A minibinder against a Zavarzinella formosa response regulator

The surface that this binder covered, on a response regulator from Zavarzinella formosa, ran from a helix near the target's C terminus across the edge of a beta sheet to the adjoining loops and a second helix. It mixed small hydrophobic side chains with histidines and charged residues. All structures and binding effects described here came from calculation rather than experiment.

The target sequence, possibly one domain of a larger protein: MTLAMNNLSVLVVDDDKDQADALTRTLLLHGLNPRSAYSAKDAGMALRDGFRPAAVVMDLNLPRTDGYAVARELCASLPTRPFLVALTGHSDLDCRSLREGFDHHYVKPADPAALAAVLRAEAVRRYAAPA

The starting 71-residue binder: MSRREEMLKAIEEFRKAETQEEALRIVKEIHKEFLPGISPGSYSNPLSHPKPWKREKSIVVDALLVLAEEQ

Structure prediction before any mutation:
Amino acid sequence: MTLAMNNLSVLVVDDDKDQADALTRTLLLHGLNPRSAYSAKDAGMALRDGFRPAAVVMDLNLPRTDGYAVARELCASLPTRPFLVALTGHSDLDCRSLREGFDHHYVKPADPAALAAVLRAEAVRRYAAPA
Amino acid sequence: MSRREEMLKAIEEFRKAETQEEALRIVKEIHKEFLPGISPGSYSNPLSHPKPWKREKSIVVDALLVLAEEQ
């Protein structure tokens, strides 16, 4: 499939710019359409700029910000609920993220190739099985 | 049997796992045998949670199937 415009759009939200950009670069190499956001404000601006992610990869350890609230706000602002992936620290192994509506989680650091495979699987579900 | 076919067989055994401990063992074996370039914790960590691990297993199965097509 070479339809580049139907690549799954992914918003990567992580305040560590180097980590966010490295993940974004790897996701791009795997045929996805990623965009980095380095804060809740950046994530909101991406949506106001017209970016419509079908998936969000959210680092829940955002400074001064409740990452769960950010995820809820992003979901409320999008016409279709995105596939939500949480990046969590070791202490979040009780999976609060899944109880709060995240679809998948990784303990940081997330291996970009593994995450790309999860997202590519979601792309197959969304684009190969129209409603 | 091709490497892809071997991986698909292992994924099916992973799909059939009925306990968290069995699922964790099998996914780590898949990781070691077929995914040496990917961090060992990548798929096993989502499965370590005691309650929603079956939901995570479904997502991991689909990801592994994507990776198997690349073998």
């Amino acid at each position: 499939m070479t339809l580049a415009m139907n690549n799954l759009s992914v918003l990567v939200v992580d305040d560590d710019k180097d980590q966010a950009d490295a993940l974004t670069r790897t996701l791009l190499l795997h045929g996805l359409n990623p965009r980095s956001a380095y804060s809740a404000k950046d994530a909101g601006m991406a949506l106001r700029d017209g970016f419509r992610p079908a998936a969000v990869v959210m680092d829940l350890n955002l400074p001064r910000t409740d990452g769960y609230a950010v995820a809820r706000e992003l979901c409320a602002s999008l016409p279709t609920r995105p596939f939500l992936v949480a990046l969590t620290g070791h202490s979040d192994l009780d999976c609060r993220s899944l109880r709060e509506g995240f679809d998948h989680h990784y303990v940081k650091p997330a291996d970009p190739a593994a995450l790309a495979a999860v997202l590519r699987a979601e792309a197959v579900r969304r684009y190969a099985a129209p409603a | 049997m091709s490497r892809r076919e071997e991986m698909l067989k292992a994924i099916e055994e992973f799909r059939k796992a009925e306990t968290q401990e069995e699922a964790l063992r099998i996914v780590k074996e898949i990781h070691k045998e077929f995914l040496p370039g990917i961090s060992p914790g990548s798929y096993s960590n989502p499965l370590s949670h005691p309650k929603p691990w079956k939901r995570e297993k479904s997502i991991v199965v689909d990801a592994l199937l994507v990776l198997a097509e690349e073998q």

In the starting model, the binder's fourth helix lay along the target's A117, V118 and A121, with salt bridges to target D103, R120 and R125. Its third helix and flanking loops reached target H104, V107 and D111. Each trial made replacements in the current lead and was compared with it.

Trial 1 combined A63L and L67I in the fourth helix, where A63 packed against target A117 and V118, and L67 against A117. The pair underperformed badly in silico and yielded no reliable binding mode. Leucine may have been too large for the tight helix contact at 63, although the branched isoleucine could also have been responsible.

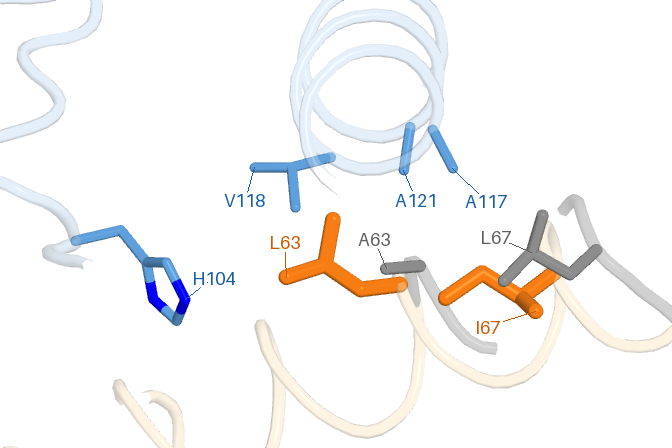
A63L and L67I near target A117, V118 and A121, with old side chains in gray, new ones in orange and target residues in blue. The close-ups each come from a single predicted structure, whose polar contacts are dashed; some don't hold up in repeat predictions, and the text doesn't count them.

Trial 2 made M7F in the first helix, at a methionine with no consistent target contact. The calculation strongly favored it, and it became the current lead. The phenylalanine made no steady contact either. Elsewhere, binder S39 gained a hydrogen bond to target D111, while binder I38 and N45 lost packing against target A113 and V107, respectively. These shifts hardly explained the gain; better packing within the binder was one possibility.

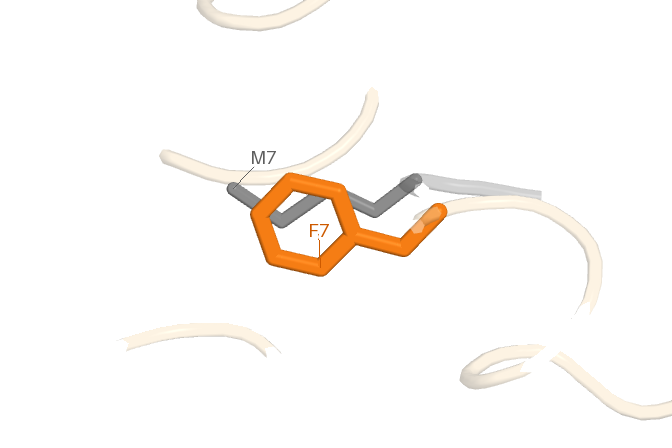
M7F, with no target residue near enough to be drawn.

Trial 3 paired P46L with D62N. The third-helix proline rested on target H104, and the fourth-helix aspartate formed a salt bridge with target R125. This variant was heavily disfavored, and the complex could not be modelled with confidence. Losing either the proline's rigid shape or the aspartate's charge might have accounted for that.

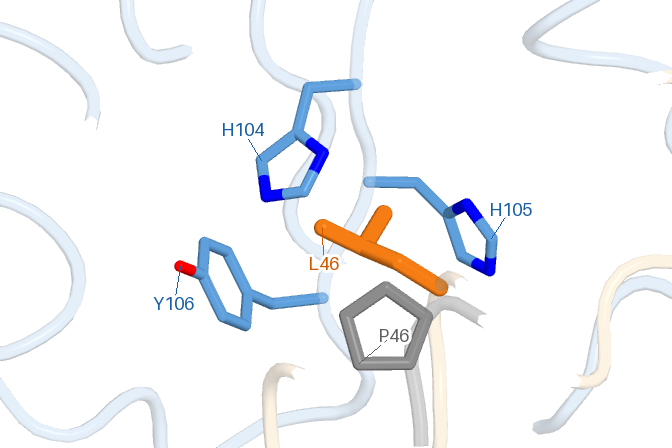
P46L laid onto the earlier design's pose, beside target H104, H105 and Y106.

In trial 4, Q71L changed the binder's C-terminal residue, which had no steady contact with the target. The calculation rated it about level with the current lead, which was kept. Leucine likewise found no partner, as might be expected at a loose chain end.

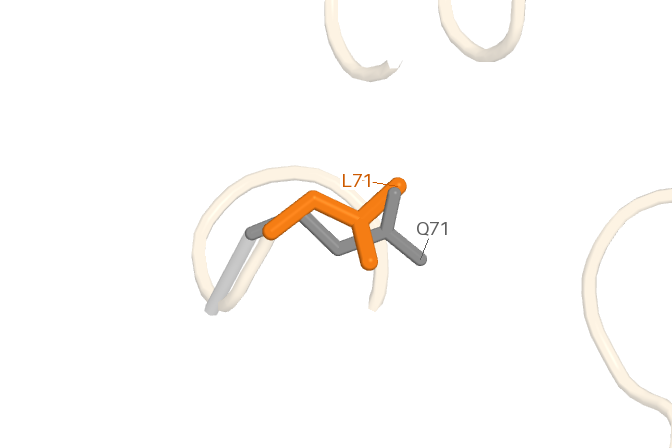
Q71L, with no target residue within drawing range.

Trial 5 introduced I59R in the fourth helix, where isoleucine nestled among target F83, H104 and V118. Arginine underperformed by a wide margin, leaving no dependable placement of the binder. A long, charged side chain was probably a poor match for this largely hydrophobic patch.

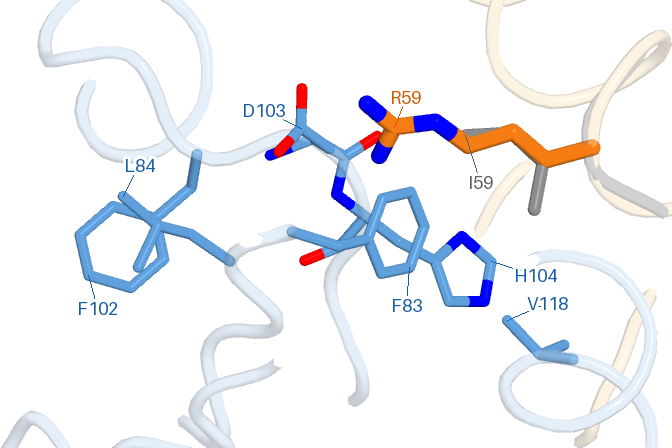
I59R laid onto the earlier design's pose, among target F83, H104 and V118.

Trial 6 tested H49Q. This loop histidine packed against target D92, L93, C95 and H105, and hydrogen-bonded to H105 and the D92 backbone. The result was essentially unchanged in silico, and histidine stayed. Glutamine kept only the packing on H105, suggesting that the histidine's other contacts contributed less than they appeared to.

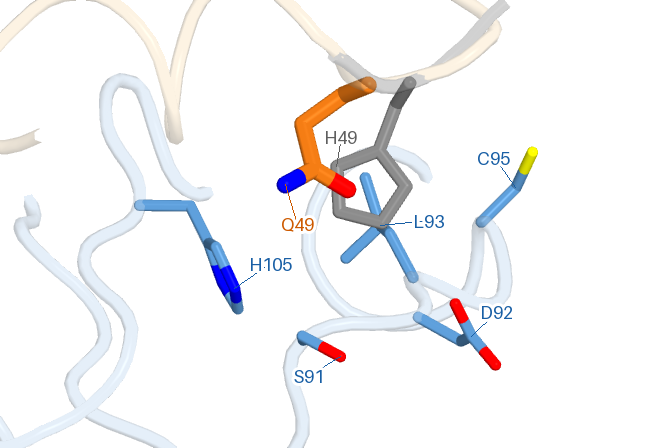
H49Q beside target D92, L93, C95 and H105.

Trial 7 made V66Y, at a fourth-helix valine lying against target R120 and A121. The calculation strongly disfavored the replacement and produced no convincing complex. The aromatic ring may simply have lacked room between the two helices.

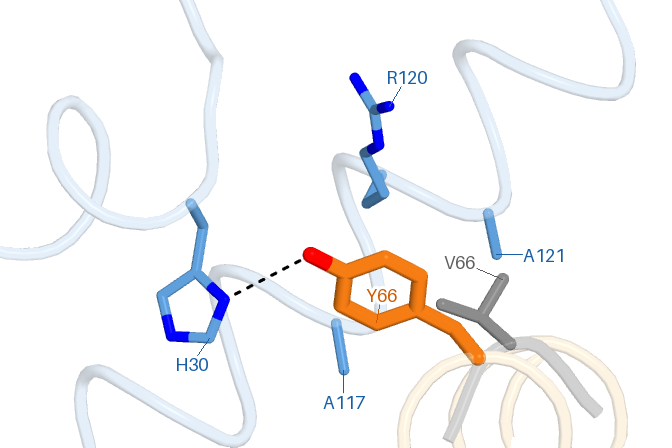
V66Y facing target A117, R120 and A121.

Trial 8 brought together Y43L and A63W. The third-helix tyrosine packed on target A114 and hydrogen-bonded to its backbone, while the alanine faced target A117 and V118. The variant underperformed severely, with no trustworthy binding mode. Both attempts to enlarge position 63 had now gone this way, consistent with crowding, but each included a second replacement.

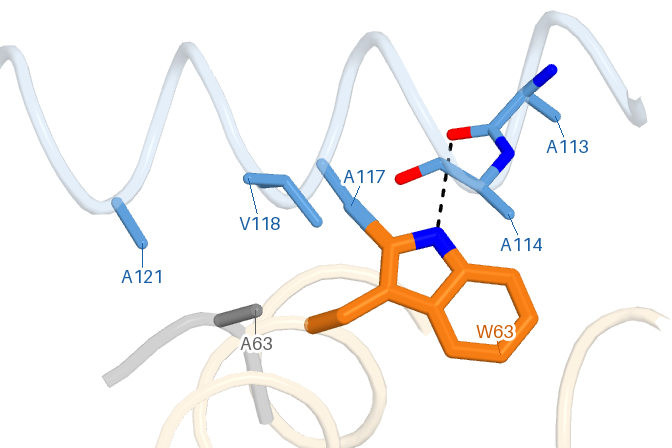
A63W beside target A114, A117 and V118.

Trial 9 combined I38V, at a loop residue packing on target A114, with E70M, at a fourth-helix glutamate salt-bridged to target R120. It was disfavored by a large margin. Valine packed on target D111 instead, and methionine only grazed R120. Binder Y43 also lost its hydrogen bond to the target A114 backbone, and binder I59 its contact with target F83. The missing charge pair was a plausible cause, though the shorter valine could have contributed.

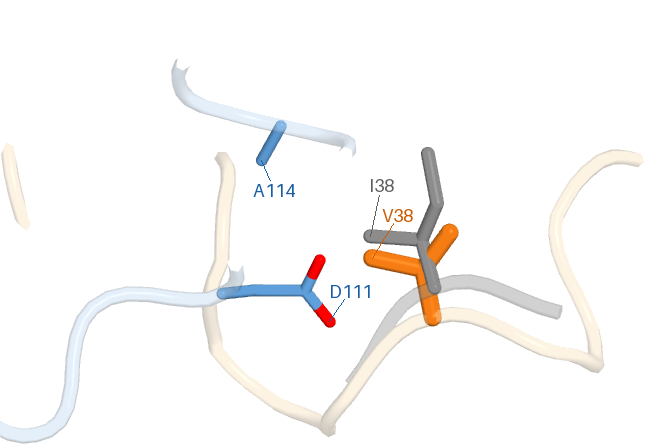
I38V near target D111 and A114.

In trial 10, G37R replaced a loop glycine that just brushed target D111. It greatly underperformed the current lead in silico, and the binder's position became uncertain. The contacts offered little explanation, but the loop may have needed a backbone conformation that glycine adopts more easily.

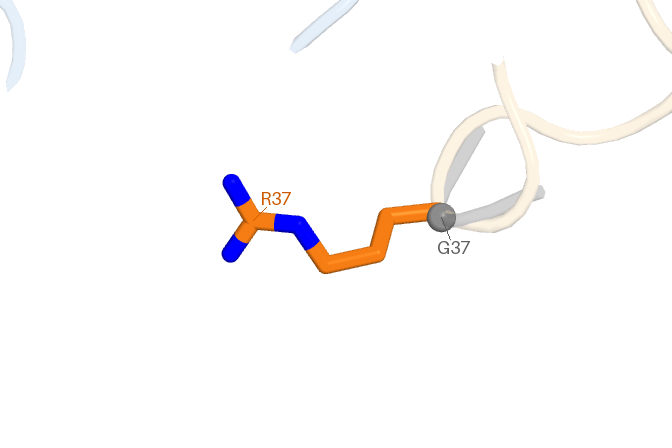
G37R laid onto the earlier design's pose, with no target residue close enough to show.

Trial 11 made P46D alone, changing the proline that sat against target H104. The calculation disfavored it strongly. Aspartate packed on and hydrogen-bonded to target H105, but binder S39, Y43 and H49 lost hydrogen bonds to target D111, the A114 backbone and H105, respectively. Together with the earlier leucine variant, this suggested that proline helped hold the segment in a shape that fitted the target.

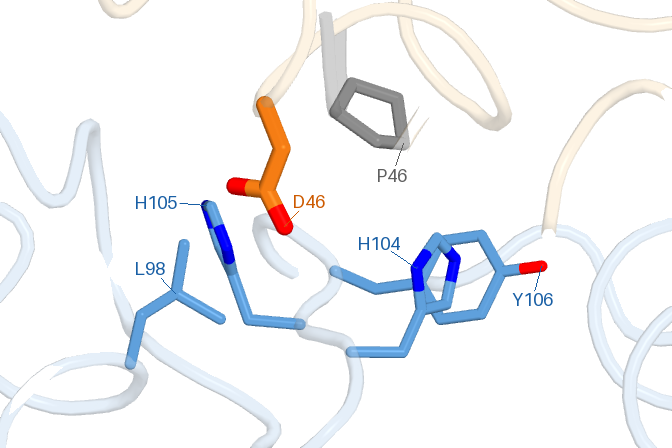
P46D beside target L98, H104 and H105.

Trial 12 tried S39R. The loop serine packed against target D111 and hydrogen-bonded to it through both backbone and side chain. Predicted performance barely moved, so serine was retained. Arginine preserved the backbone bond and packed on target P109 and D111, without forming a salt bridge. The backbone probably mattered more here than the side chain.

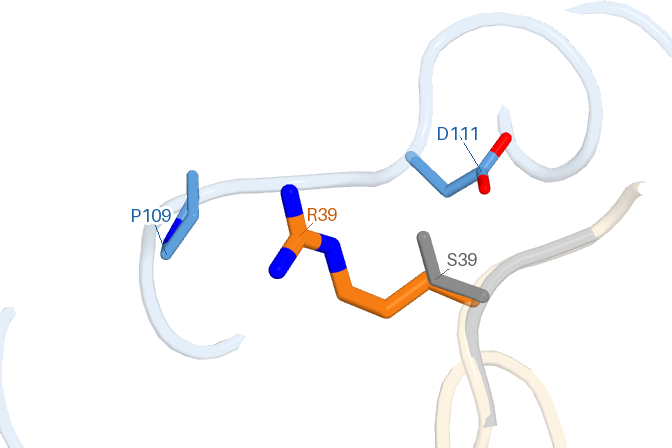
S39R next to target P109 and D111.

Trial 13 joined Y43F to P52G. The tyrosine packed on target A114 and bonded to its backbone, and the fourth-helix proline lay against target L98. The pair outperformed the current lead in silico and took its place. Phenylalanine kept the packing without the hydrogen bond, glycine scarcely reached L98, and binder I38 lost contact with A114. Such losses did not explain the improvement. Glycine might have relaxed the start of the helix, but neither replacement was tested alone.

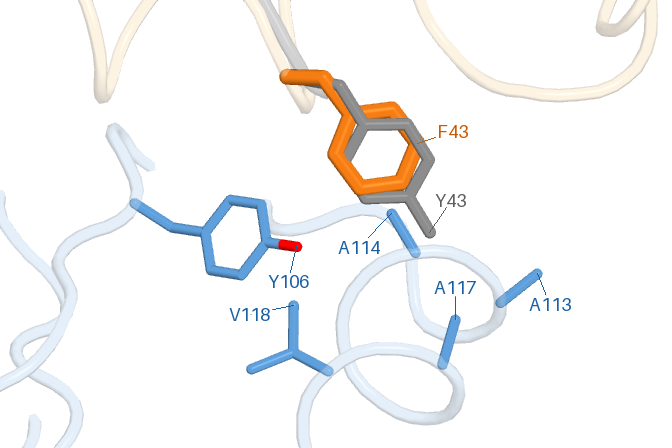
Y43F near target Y106, A114 and V118.

Trial 14 made S58T, at a fourth-helix serine with no persistent target contact. The calculation showed no real preference, and the current lead stood. Threonine also stayed clear of the target, so its extra methyl group apparently had little to act on.

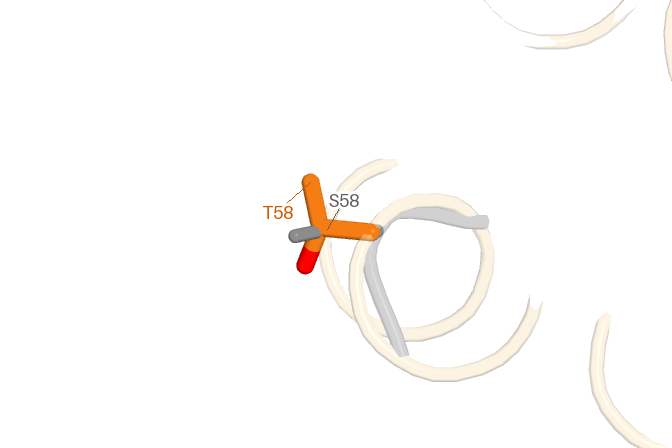
S58T, with no target residue near enough to appear.

Trial 15 combined the reversion F43Y with N45Y, both in the third helix. The phenylalanine packed on target A114, whereas the asparagine made only glancing contact with target H105 and V107. This combination was favored by the calculation and became the current lead. Y43 recovered its bond to the A114 backbone, and Y45 spread across target H90, V107 and P109. Binder H49 gained packing on target L93 and a bond to the D94 backbone but left C95, and binder S39 lost its side-chain bond to target D111. The new ring plausibly covered surface that asparagine had left exposed, although the two tyrosines' contributions could not be separated.

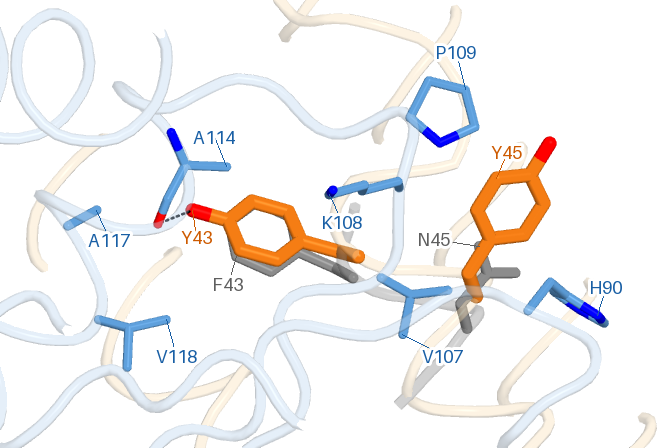
N45Y and F43Y, with target H90, V107, P109 and A114.

Trial 16 paired S42G with E70D. The third-helix serine packed on target A110 and hydrogen-bonded to the D111 backbone, while the glutamate formed its salt bridge with target R120. The variant underperformed markedly, and no reliable complex emerged. Glycine removed a hydroxyl and added flexibility, and aspartate kept the charge with a shorter reach; either could have been costly.

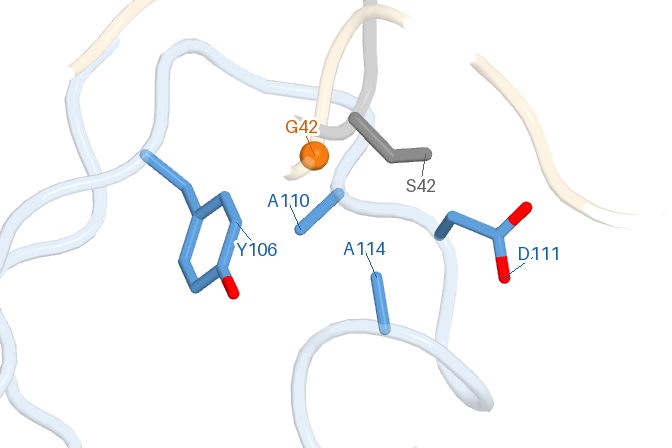
S42G near target A110, D111 and A114.

Trial 17 made E70Y alone, again at the partner of target R120. It was strongly disfavored by the calculation. Tyrosine packed against the arginine but could not form the salt bridge. Binder S39 regained its bond to target D111, and binder H49 exchanged its bond to the target D94 backbone for packing on C95. With the methionine and aspartate variants, this pointed to a need for both glutamate's charge and its length, though only tyrosine was tested in isolation.

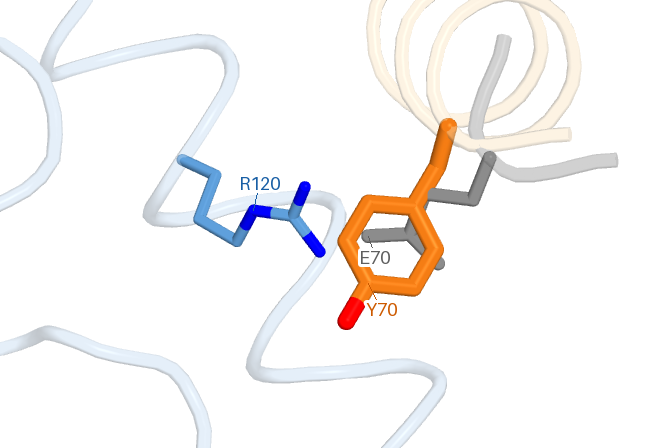
E70Y against target R120.

Trial 18 combined Y45S and S48N in the third helix. The tyrosine covered target H90, V107 and P109, and the serine hydrogen-bonded to H90. The pair underperformed by a wide margin, with no well-defined binding mode. Serine could not have covered the same surface as the ring, and asparagine may have disturbed the bond to H90, so the cause remained ambiguous.

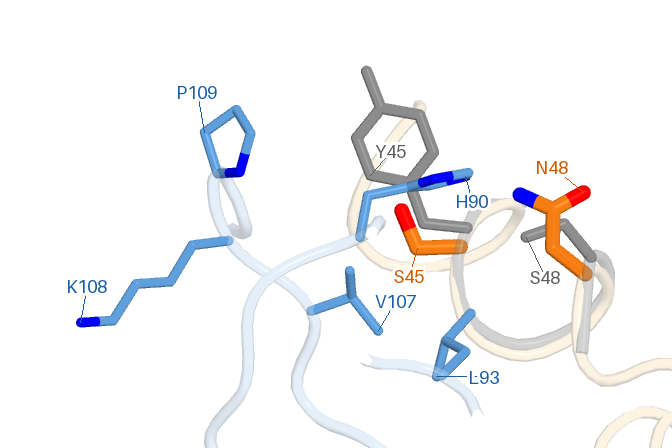
Y45S and S48N laid onto the earlier design's pose, near target H90, V107 and P109.

The best design overall came from trial 15. It carried M7F, N45Y and P52G, with Y43 restored, and it far outperformed the starting design in silico, with a confidently predicted interface.

Its sequence: MSRREEFLKAIEEFRKAETQEEALRIVKEIHKEFLPGISPGSYSYPLSHPKGWKREKSIVVDALLVLAEEQ

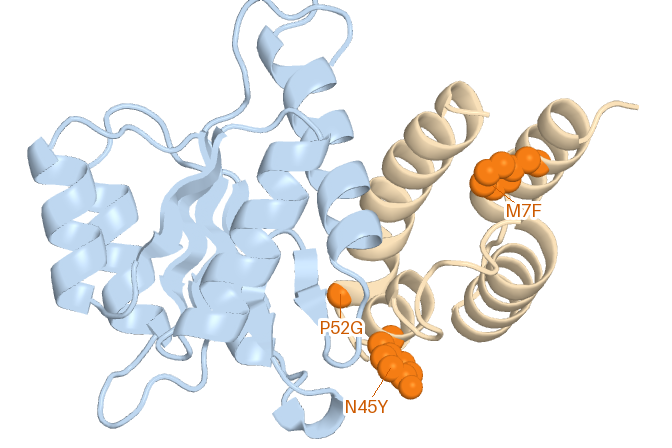
The whole final complex, with the target in pale blue, the binder in pale orange and side chains differing from the start as orange spheres.

For this target, the predictions favored a closely fitted fourth helix: hydrophobic I59 against target F83, H104 and V118, compact V66 against target R120 and A121, and probably small A63 against target A117 and V118. Polar contacts bordered this patch. Glutamate at binder position 70, facing target R120, had the clearest support. Binder D62 and R55 paired with target R125 and D103, and binder E56 bonded to target H104 and H105, but none was tested alone.

Around the third helix, the predictions favored G37, P46 against target H104, and an aromatic ring at 43 over target A114. The best model also placed Y45 across target H90, V107 and P109, with hydrogen bonds from binder S42 and S48 to the target D111 backbone and H90, though these were changed only in pairs. Away from the interface, phenylalanine at 7 was strongly favored, while binder positions 39, 49, 58 and 71 tolerated the replacements tried. The changes to avoid, by these calculations, were a long charged side chain at 59, bulk at 66 and probably 63, and loss of the glycine at 37, the proline at 46 or the glutamate at 70.